# Shaping a minibinder for acetylglutamate kinase

The target is a bacterial acetylglutamate kinase.

Target sequence: MKKKTIVVKYGGSLMDNKIANGNILKRISEYSKKCNVLVVHGGGKAITKEMEKAGIKPKFVNGLRYTGKKSIKIVRRVLENLQKNIAGILKNAQAVGGITRGRRIKELGYVGKFAGINKKSIEKNFAEGKICVMNCLGNSANGDWLNMNADDVASGIATAIKADRLVFFTDVSGVLDKNGKTIKLIYANKADELFKKGIVSGGMIPKLKGCLSAVIKGVREVDILDSNSKGTKIL

Starting binder: SSPSAQMDFWLELMDIADDVRIRLSSVEARAEEIGRRLEELRRRYPEITDAEVRSALEAAARYAAKYQPDAKEVFARVARRYQ

This is the structural model for those sequences.
Amino acid sequence: MKKKTIVVKYGGSLMDNKIANGNILKRISEYSKKCNVLVVHGGGKAITKEMEKAGIKPKFVNGLRYTGKKSIKIVRRVLENLQKNIAGILKNAQAVGGITRGRRIKELGYVGKFAGINKKSIEKNFAEGKICVMNCLGNSANGDWLNMNADDVASGIATAIKADRLVFFTDVSGVLDKNGKTIKLIYANKADELFKKGIVSGGMIPKLKGCLSAVIKGVREVDILDSNSKGTKIL
Amino acid sequence: SSPSAQMDFWLELMDIADDVRIRLSSVEARAEEIGRRLEELRRRYPEITDAEVRSALEAAARYAAKYQPDAKEVFARVARRYQ
């Protein structure tokens, strides 16, 4: 009998909150008792902090953040260190890297879009009973490291491996309506009605797009949860 | 067409729009390129009607207005192709 697979995206804002961080890591450990688990994380404030220490000022192209050659080295170092830390805290976890492909967005420098993964490496780690811990880096066709949006990487991986569940841990209790109240259930094939009503949270909109895409492409369930596992289910 | 096909079409339209926003600066250039790629997209979704395209563009405009100040004008220009 095949174990169910859960992909977990671990929000960067939660890494800085000691109680939320502990709650999420505990929940991941609980999932791993019954399921194959793959964790994706970003770098969030840690990347910004290290860029500031290096004296690198933000650069924008058409309003979008640019990642230069010096910047990608810092991004890589920060993400690899966070990955090691997360894998060290979780029981039976393995930091997994170099298996994600990205398509470079030249206009943004060393930034990419998710283009695929080596599923056999993930399956091997699951067969060994290990949690896969991955950051949001990928490689271009010519081997360059690319920074990618961690939500998009998590959604892309969940789709590619046909995960049973994709879970986003975030600092809000799911998708909020215009009054700030959690929308407990969204059907992916009716989500356009939600956009008509005007969801206010700008940061949630790109995440919701990836969630809807994942469900349409065969992921059975997507959850957007706070650190107490309360939020929105998308089917 | 089915609600699932309409959502899948809209998601691809949004991917086109995101790519175009990254690569082009002007409202005119963005609208032209979205329109061109939208016609290519429609060939893969022959069941999508002109009315459904217009609805998808209106939804795209509302989605993008939260983070793109020119979005309404860009999508309005594209929509004129389906009047």
């Amino acid at each position: 009998m095949k174990k169910k697979t859960i992909v977990v995206k671990y929000g960067g804002s939660l890494m800085d909150n000691k109680i939320a961080n502990g709650n999420i890591l505990k929940r991941i450990s609980e999932y791993s008792k019954k399921c194959n688990v793959l964790v994706v994380h970003g770098g969030g404030k840690a990347i910004t902090k290290e860029m500031e220490k290096a004296g690198i000022k933000p650069k924008f192209v058409n309003g979008l953040r640019y990642t230069g050659k010096k910047s990608i080295k810092i991004v890589r170092r920060v993400l690899e260190n966070l990955q090691k830390n997360i894998a060290g805290i979780l029981k039976n976890a393995q930091a997994v890297g170099g298996i994600t492909r990205g398509r470079r967005i030249k206009e943004l420098g060393y930034v990419g879009k998710f283009a695929g993964i080596n599923k056999k490496s993930i399956e091997k780690n699951f067969a060994e009973g290990k949690i896969c811990v991955m950051n949001c880096l990928g490689n271009s066709a010519n081997g360059d490291w690319l920074n990618m949006n961690a939500d998009d990487v998590a959604s892309g991986i969940a789709t590619a491996i046909k995960a049973d569940r994709l879970v986003f841990f975030t600092d809000v209790s799911g998708v909020l309506d215009k009054n700030g109240k959690t929308i407990k259930l969204i059907y992916a094939n009716k989500a356009d009605e939600l956009f008509k009503k005007g969801i206010v949270s700008g940061g949630m909109i790109p995440k919701l797009k990836g969630c809807l895409s994942a469900v349409i492409k065969g992921v059975r369930e997507v959850d957007i949860l706070d650190s107490n596992s309360k939020g929105t289910k998308i089917l | 067409s089915s609600p699932s096909a309409q959502m899948d079409f809209w998601l691809e339209l949004m991917d086109i729009a995101d790519d175009v926003r990254i690569r082009l600066s002007s409202v005119e250039a963005r609208a032209e390129e979205i329109g061109r790629r939208l016609e290519e997209l429609r060939r893969r979704y022959p069941e999508i009607t002109d009315a459904e395209v217009r609805s998808a563009l209106e939804a795209a405009a509302r989605y993008a207005a939260k983070y793109q100040p020119d979005a309404k004008e860009v999508f309005a220009r594209v929509a004129r192709r389906y009047q």

Every structure and binding outcome here is a computed prediction, not a measurement.

## 1. K66Y

Problem: The starting binder, our first reference, has no reliable placement on the target, so its Lys66, in helix 3, has no assignable contacts. What does K66Y do?

Solution: The variant ranks far higher and becomes the reference. Tyr66 rests against the target's Gly202, Gly203, Ile205 and Pro206. Glycines leave the backbone exposed, and this patch probably suits a flat ring better than a flexible, charged chain.

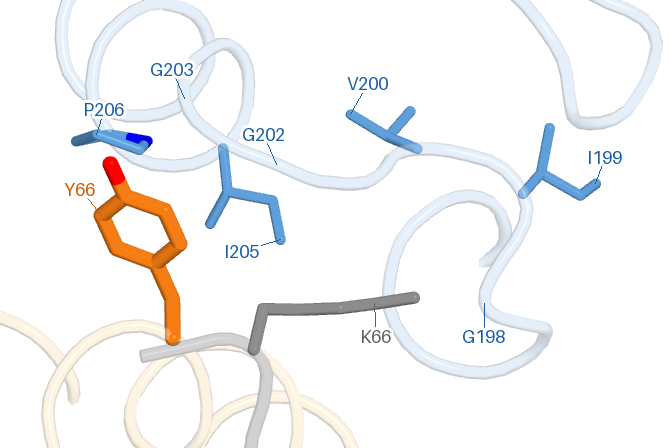
K66Y near target Gly202, Gly203, Ile205 and Pro206, with the old side chain gray, the new one orange and target residues blue. Here and below, any dashes link polar atoms that lie close in one sampled model; the text goes by what most predictions agree on, which may be fewer bonds.

## 2. M14Q

Problem: Met14, in binder helix 1, lies against target Lys209. How does M14Q, similar in size but polar, fare?

Solution: It ranks far lower, and no dependable complex emerges. Lysine has a long hydrocarbon stem, which methionine may cover better than an amide can.

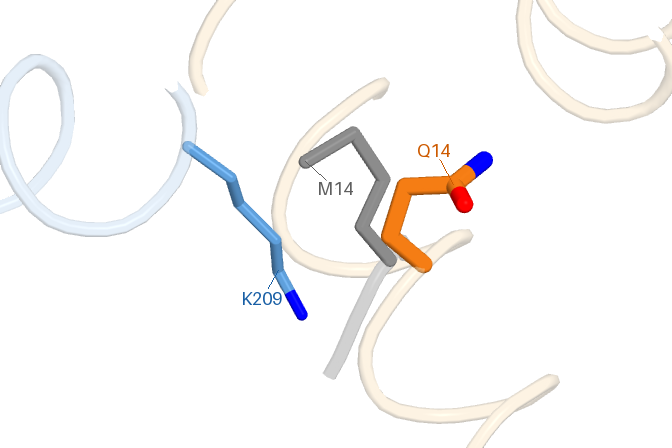
M14Q beside target Lys209.

## 3. L11K

Problem: Leu11, also in binder helix 1, touches the target's Leu212 and Ile216. What follows from L11K?

Solution: The change is predicted to be severely damaging, leaving the binder's placement uncertain. Burying a charge against two hydrophobic side chains is the likely cost.

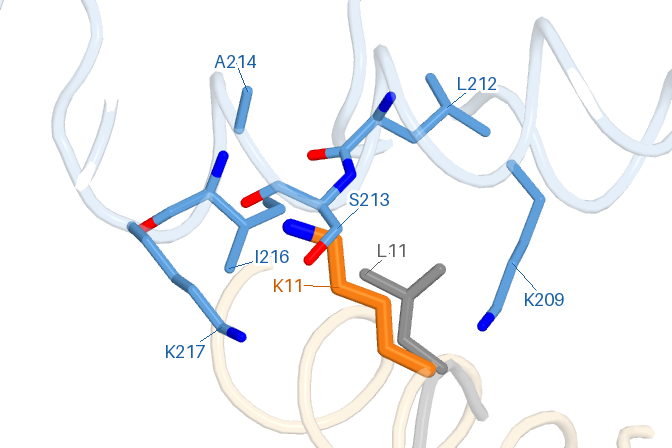
L11K overlaid on the reference pose, near target Leu212 and Ile216.

## 4. L11R

Problem: L11R puts arginine where binder Leu11 meets target Leu212 and Ile216. How does this compare with the reference?

Solution: This variant also ranks far lower and lacks a convincing pose. Together, the two substitutions suggest that this patch needs a nonpolar partner.

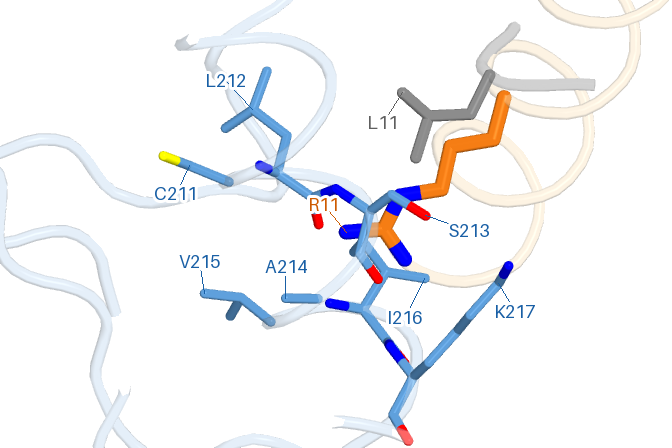
L11R overlaid on the reference pose, near target Leu212, Ser213 and Ile216.

## 5. A59E

Problem: Ala59, in binder helix 3, contacts target Lys196. What happens when A59E offers that lysine an opposite charge?

Solution: The ranking falls sharply, and the binder has no settled position. Glutamate may be too large here, or be repelled by the target's nearby Asp192 and Glu193.

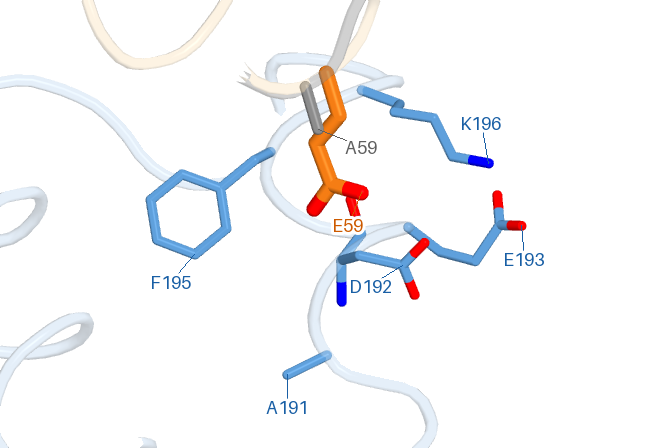
A59E overlaid on the reference pose, near target Asp192, Glu193 and Lys196.

## 6. S4R

Problem: Ser4, early in binder helix 1, makes no consistent contact with the target. Does S4R matter?

Solution: It is predicted to be advantageous and joins the reference. Arg4 lies along target Ile216 and hydrogen-bonds to its backbone, apparently using reach that serine lacks. Elsewhere, binder Met14 gains contact with target Phe195.

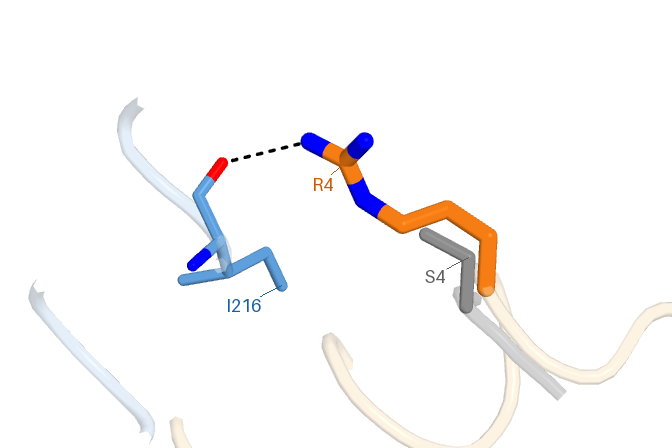
S4R beside target Ile216.

## 7. D18K/R21D

Problem: In binder helix 1, Asp18 grazes target Lys209 and Arg21 leans on target Leu64. What comes of reversing both charges with D18K/R21D?

Solution: The pair ranks far lower, with no trustworthy pose. Lys18 might repel target Lys209, but neither change is tested alone, so either could be responsible.

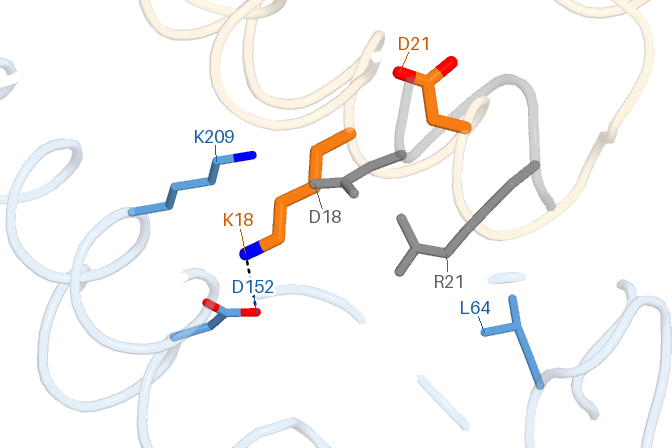
D18K/R21D with target Leu64, Asp152 and Lys209.

## 8. W10R

Problem: Trp10, in binder helix 1, spans the target's Ala191, Asp192, Phe195 and Leu212. Where does W10R rank?

Solution: It ranks lower than the reference. Arg10 forms a salt bridge with Asp192 but loses the other partners. The ion pair probably fails to repay the cost of bringing a charge into partly hydrophobic surroundings.

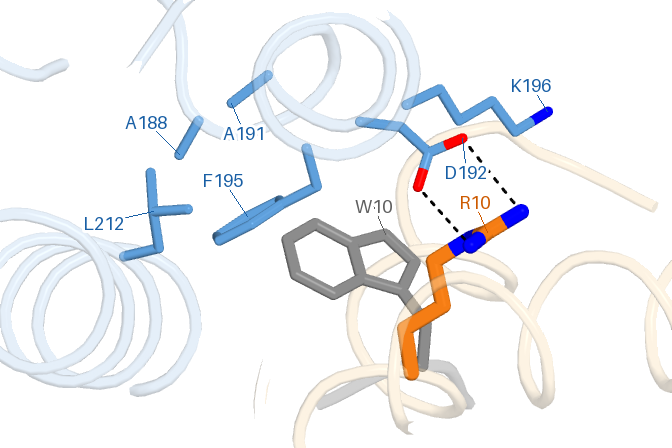
W10R among target Ala191, Asp192, Phe195 and Leu212.

## 9. M14F

Problem: Binder Met14 now touches both Phe195 and Lys209 on the target. M14F keeps it hydrophobic and adds a ring. What is the effect?

Solution: The change is predicted to be damaging. Phe14 keeps both partners, but binder Trp10 loses target Ala191 and Leu212. Alongside M14Q, this suggests that position 14 needs flexibility as well as nonpolar character.

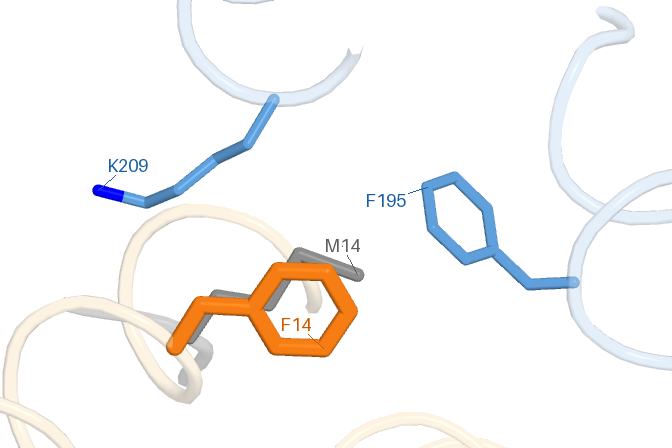
M14F beside target Phe195 and Lys209.

## 10. Y63Q

Problem: Tyr63, in binder helix 3, sits against the target's Phe195, Ile205 and Lys209. How does the design respond to Y63Q?

Solution: It drops far below the reference and can no longer be placed reliably. Glutamine presumably cannot replace the ring's broad nonpolar surface.

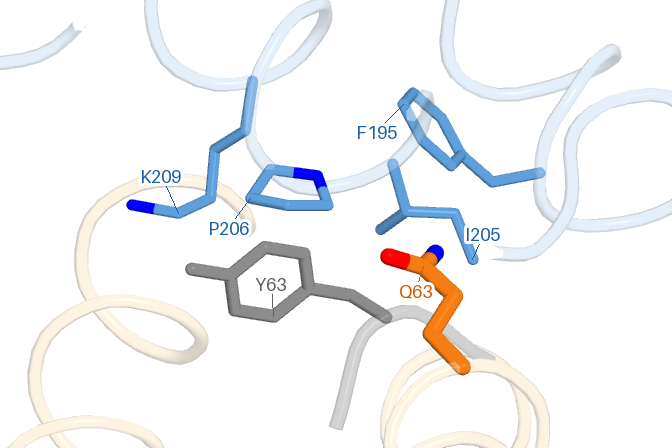
Y63Q among target Phe195, Ile205, Pro206 and Lys209.

## 11. E58D

Problem: Glu58, in binder helix 3, touches target Lys196. What does shortening it with E58D do?

Solution: The change is predicted to be tolerated, ranking about level, and the reference stays. Asp58 only brushes Lys196, so that contact seems to contribute little.

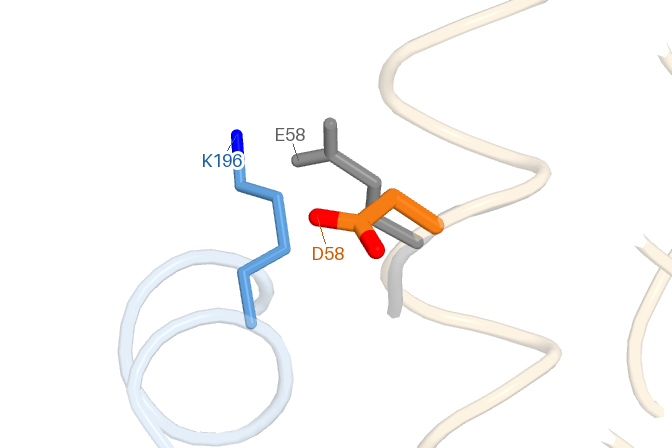
E58D beside target Lys196.

## 12. R62G

Problem: Arg62, in binder helix 3, rests on target Phe195. What happens when R62G removes the side chain?

Solution: The variant ranks far higher and takes over as the reference. Gly62 hardly reaches Phe195, but binder Met7 and Leu11 gain contacts with target Asn189 and Lys209, respectively, and the backbone of binder Leu24 hydrogen-bonds to target Asn62. Although glycine usually destabilizes helices, removing a bulky, charged group may let the binder seat better.

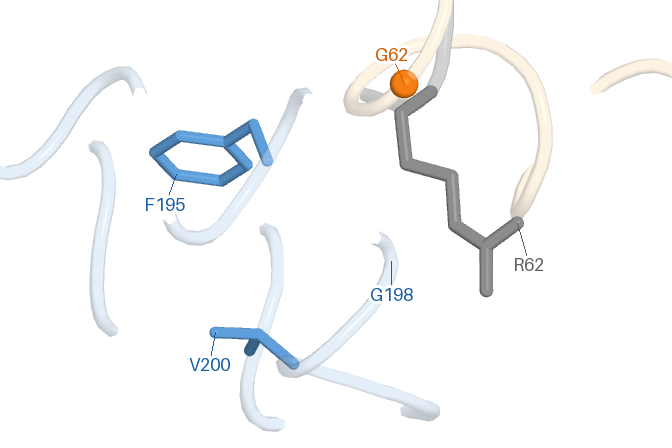
R62G near target Phe195, Gly198 and Val200.

## 13. D8A/W10L

Problem: In binder helix 1, Asp8 touches target Ile216, while Trp10 meets target Ala191, Asp192 and Leu212. How does D8A/W10L fare?

Solution: It ranks higher, and both changes are carried forward. Ala8 only skims Ile216 and Leu10 keeps just Asp192, while binder Met7 picks up target Ala191 and Asp192. Smaller, uncharged side chains may fit more easily, but the contacts offer no clear explanation, and neither change can be credited alone.

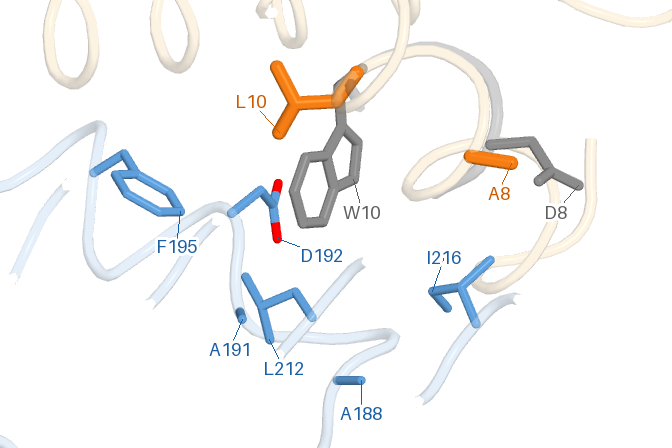
D8A/W10L with target Ala191, Asp192, Leu212 and Ile216.

## 14. L11F/Y63I

Problem: Binder Leu11 contacts target Leu212, Ser213 and Ile216, and binder Tyr63 contacts target Phe195, Ile205 and Lys209. What results from L11F/Y63I?

Solution: The combination is predicted to be strongly damaging. Phe11 trades Ile216 for Lys209, and Ile63 retains only Phe195. Shape seems to matter beyond hydrophobicity, though the two effects cannot be separated.

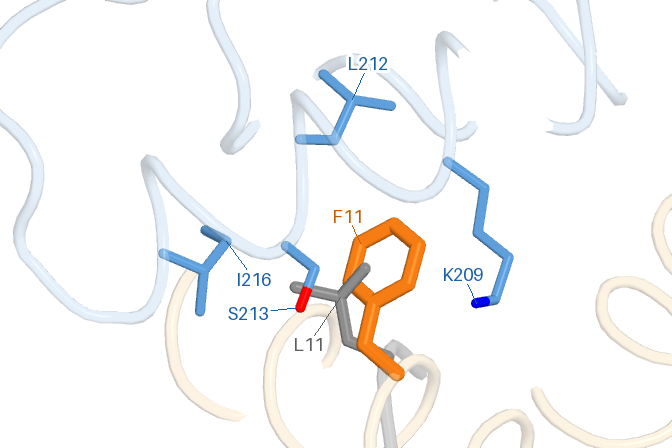
L11F among target Lys209, Leu212, Ser213 and Ile216.

## 15. E58W

Problem: Binder Glu58 still lies against target Lys196. What does a large aromatic replacement, E58W, do?

Solution: The ranking is essentially unchanged, and Glu58 stays. Trp58 keeps the Lys196 contact, while binder Asp18 and Gln68 lose hydrogen bonds to target Asn62. As with E58D, the position appears permissive.

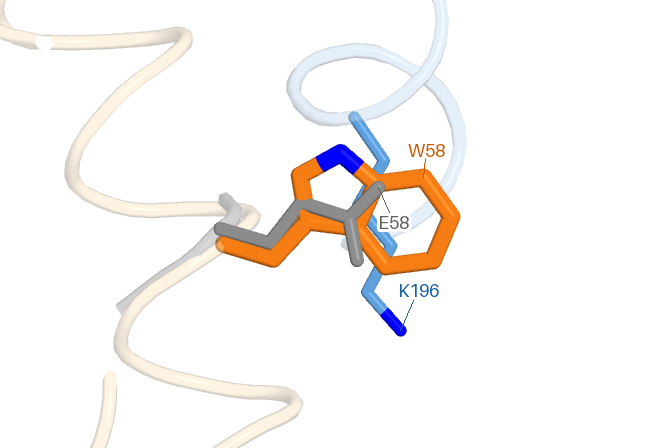
E58W beside target Lys196.

## What the predictions favor

The best design carries S4R/D8A/W10L/R62G/K66Y and ranks far higher than the start, with a confidently predicted interface.

Final binder: SSPRAQMAFLLELMDIADDVRIRLSSVEARAEEIGRRLEELRRRYPEITDAEVRSALEAAAGYAAYYQPDAKEVFARVARRYQ

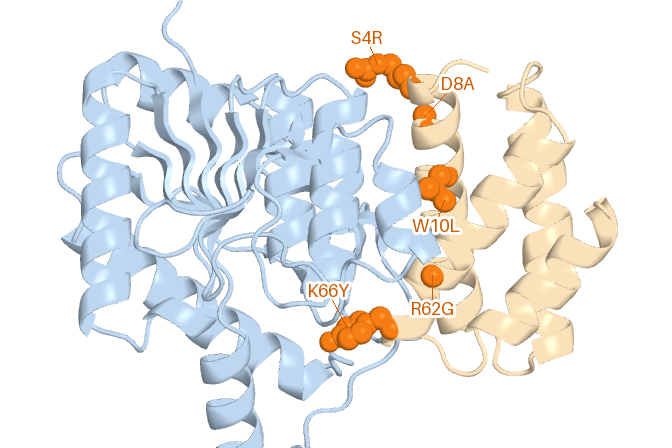
The final complex, with the target pale blue, the binder pale orange and side chains that differ from the start as orange spheres.

The predictions favor a closely fitted nonpolar core on binder helices 1 and 3. Helix 1 supplies leucine at 11 for target Leu212 and Ile216, and flexible methionine at 14 for target Phe195 and Lys209. Helix 3 supplies tyrosine rings, at 63 for target Phe195, Ile205 and Lys209, and at 66 for target Gly202 and Ile205.

Around this core, they favor small residues at binder positions 59 and 62, Ala8 with Leu10 as a pair, and an arginine at 4 that reaches the backbone of target Ile216. Binder Asp15 and Asp18 form modelled salt bridges with target Lys209, though their individual worth is untested. Position 58 accepts quite different side chains.

The changes to avoid in the binder are positive charge at 10 or 11, glutamine at 14 or 63, phenylalanine at 14, glutamate at 59, and the combinations D18K/R21D and L11F/Y63I.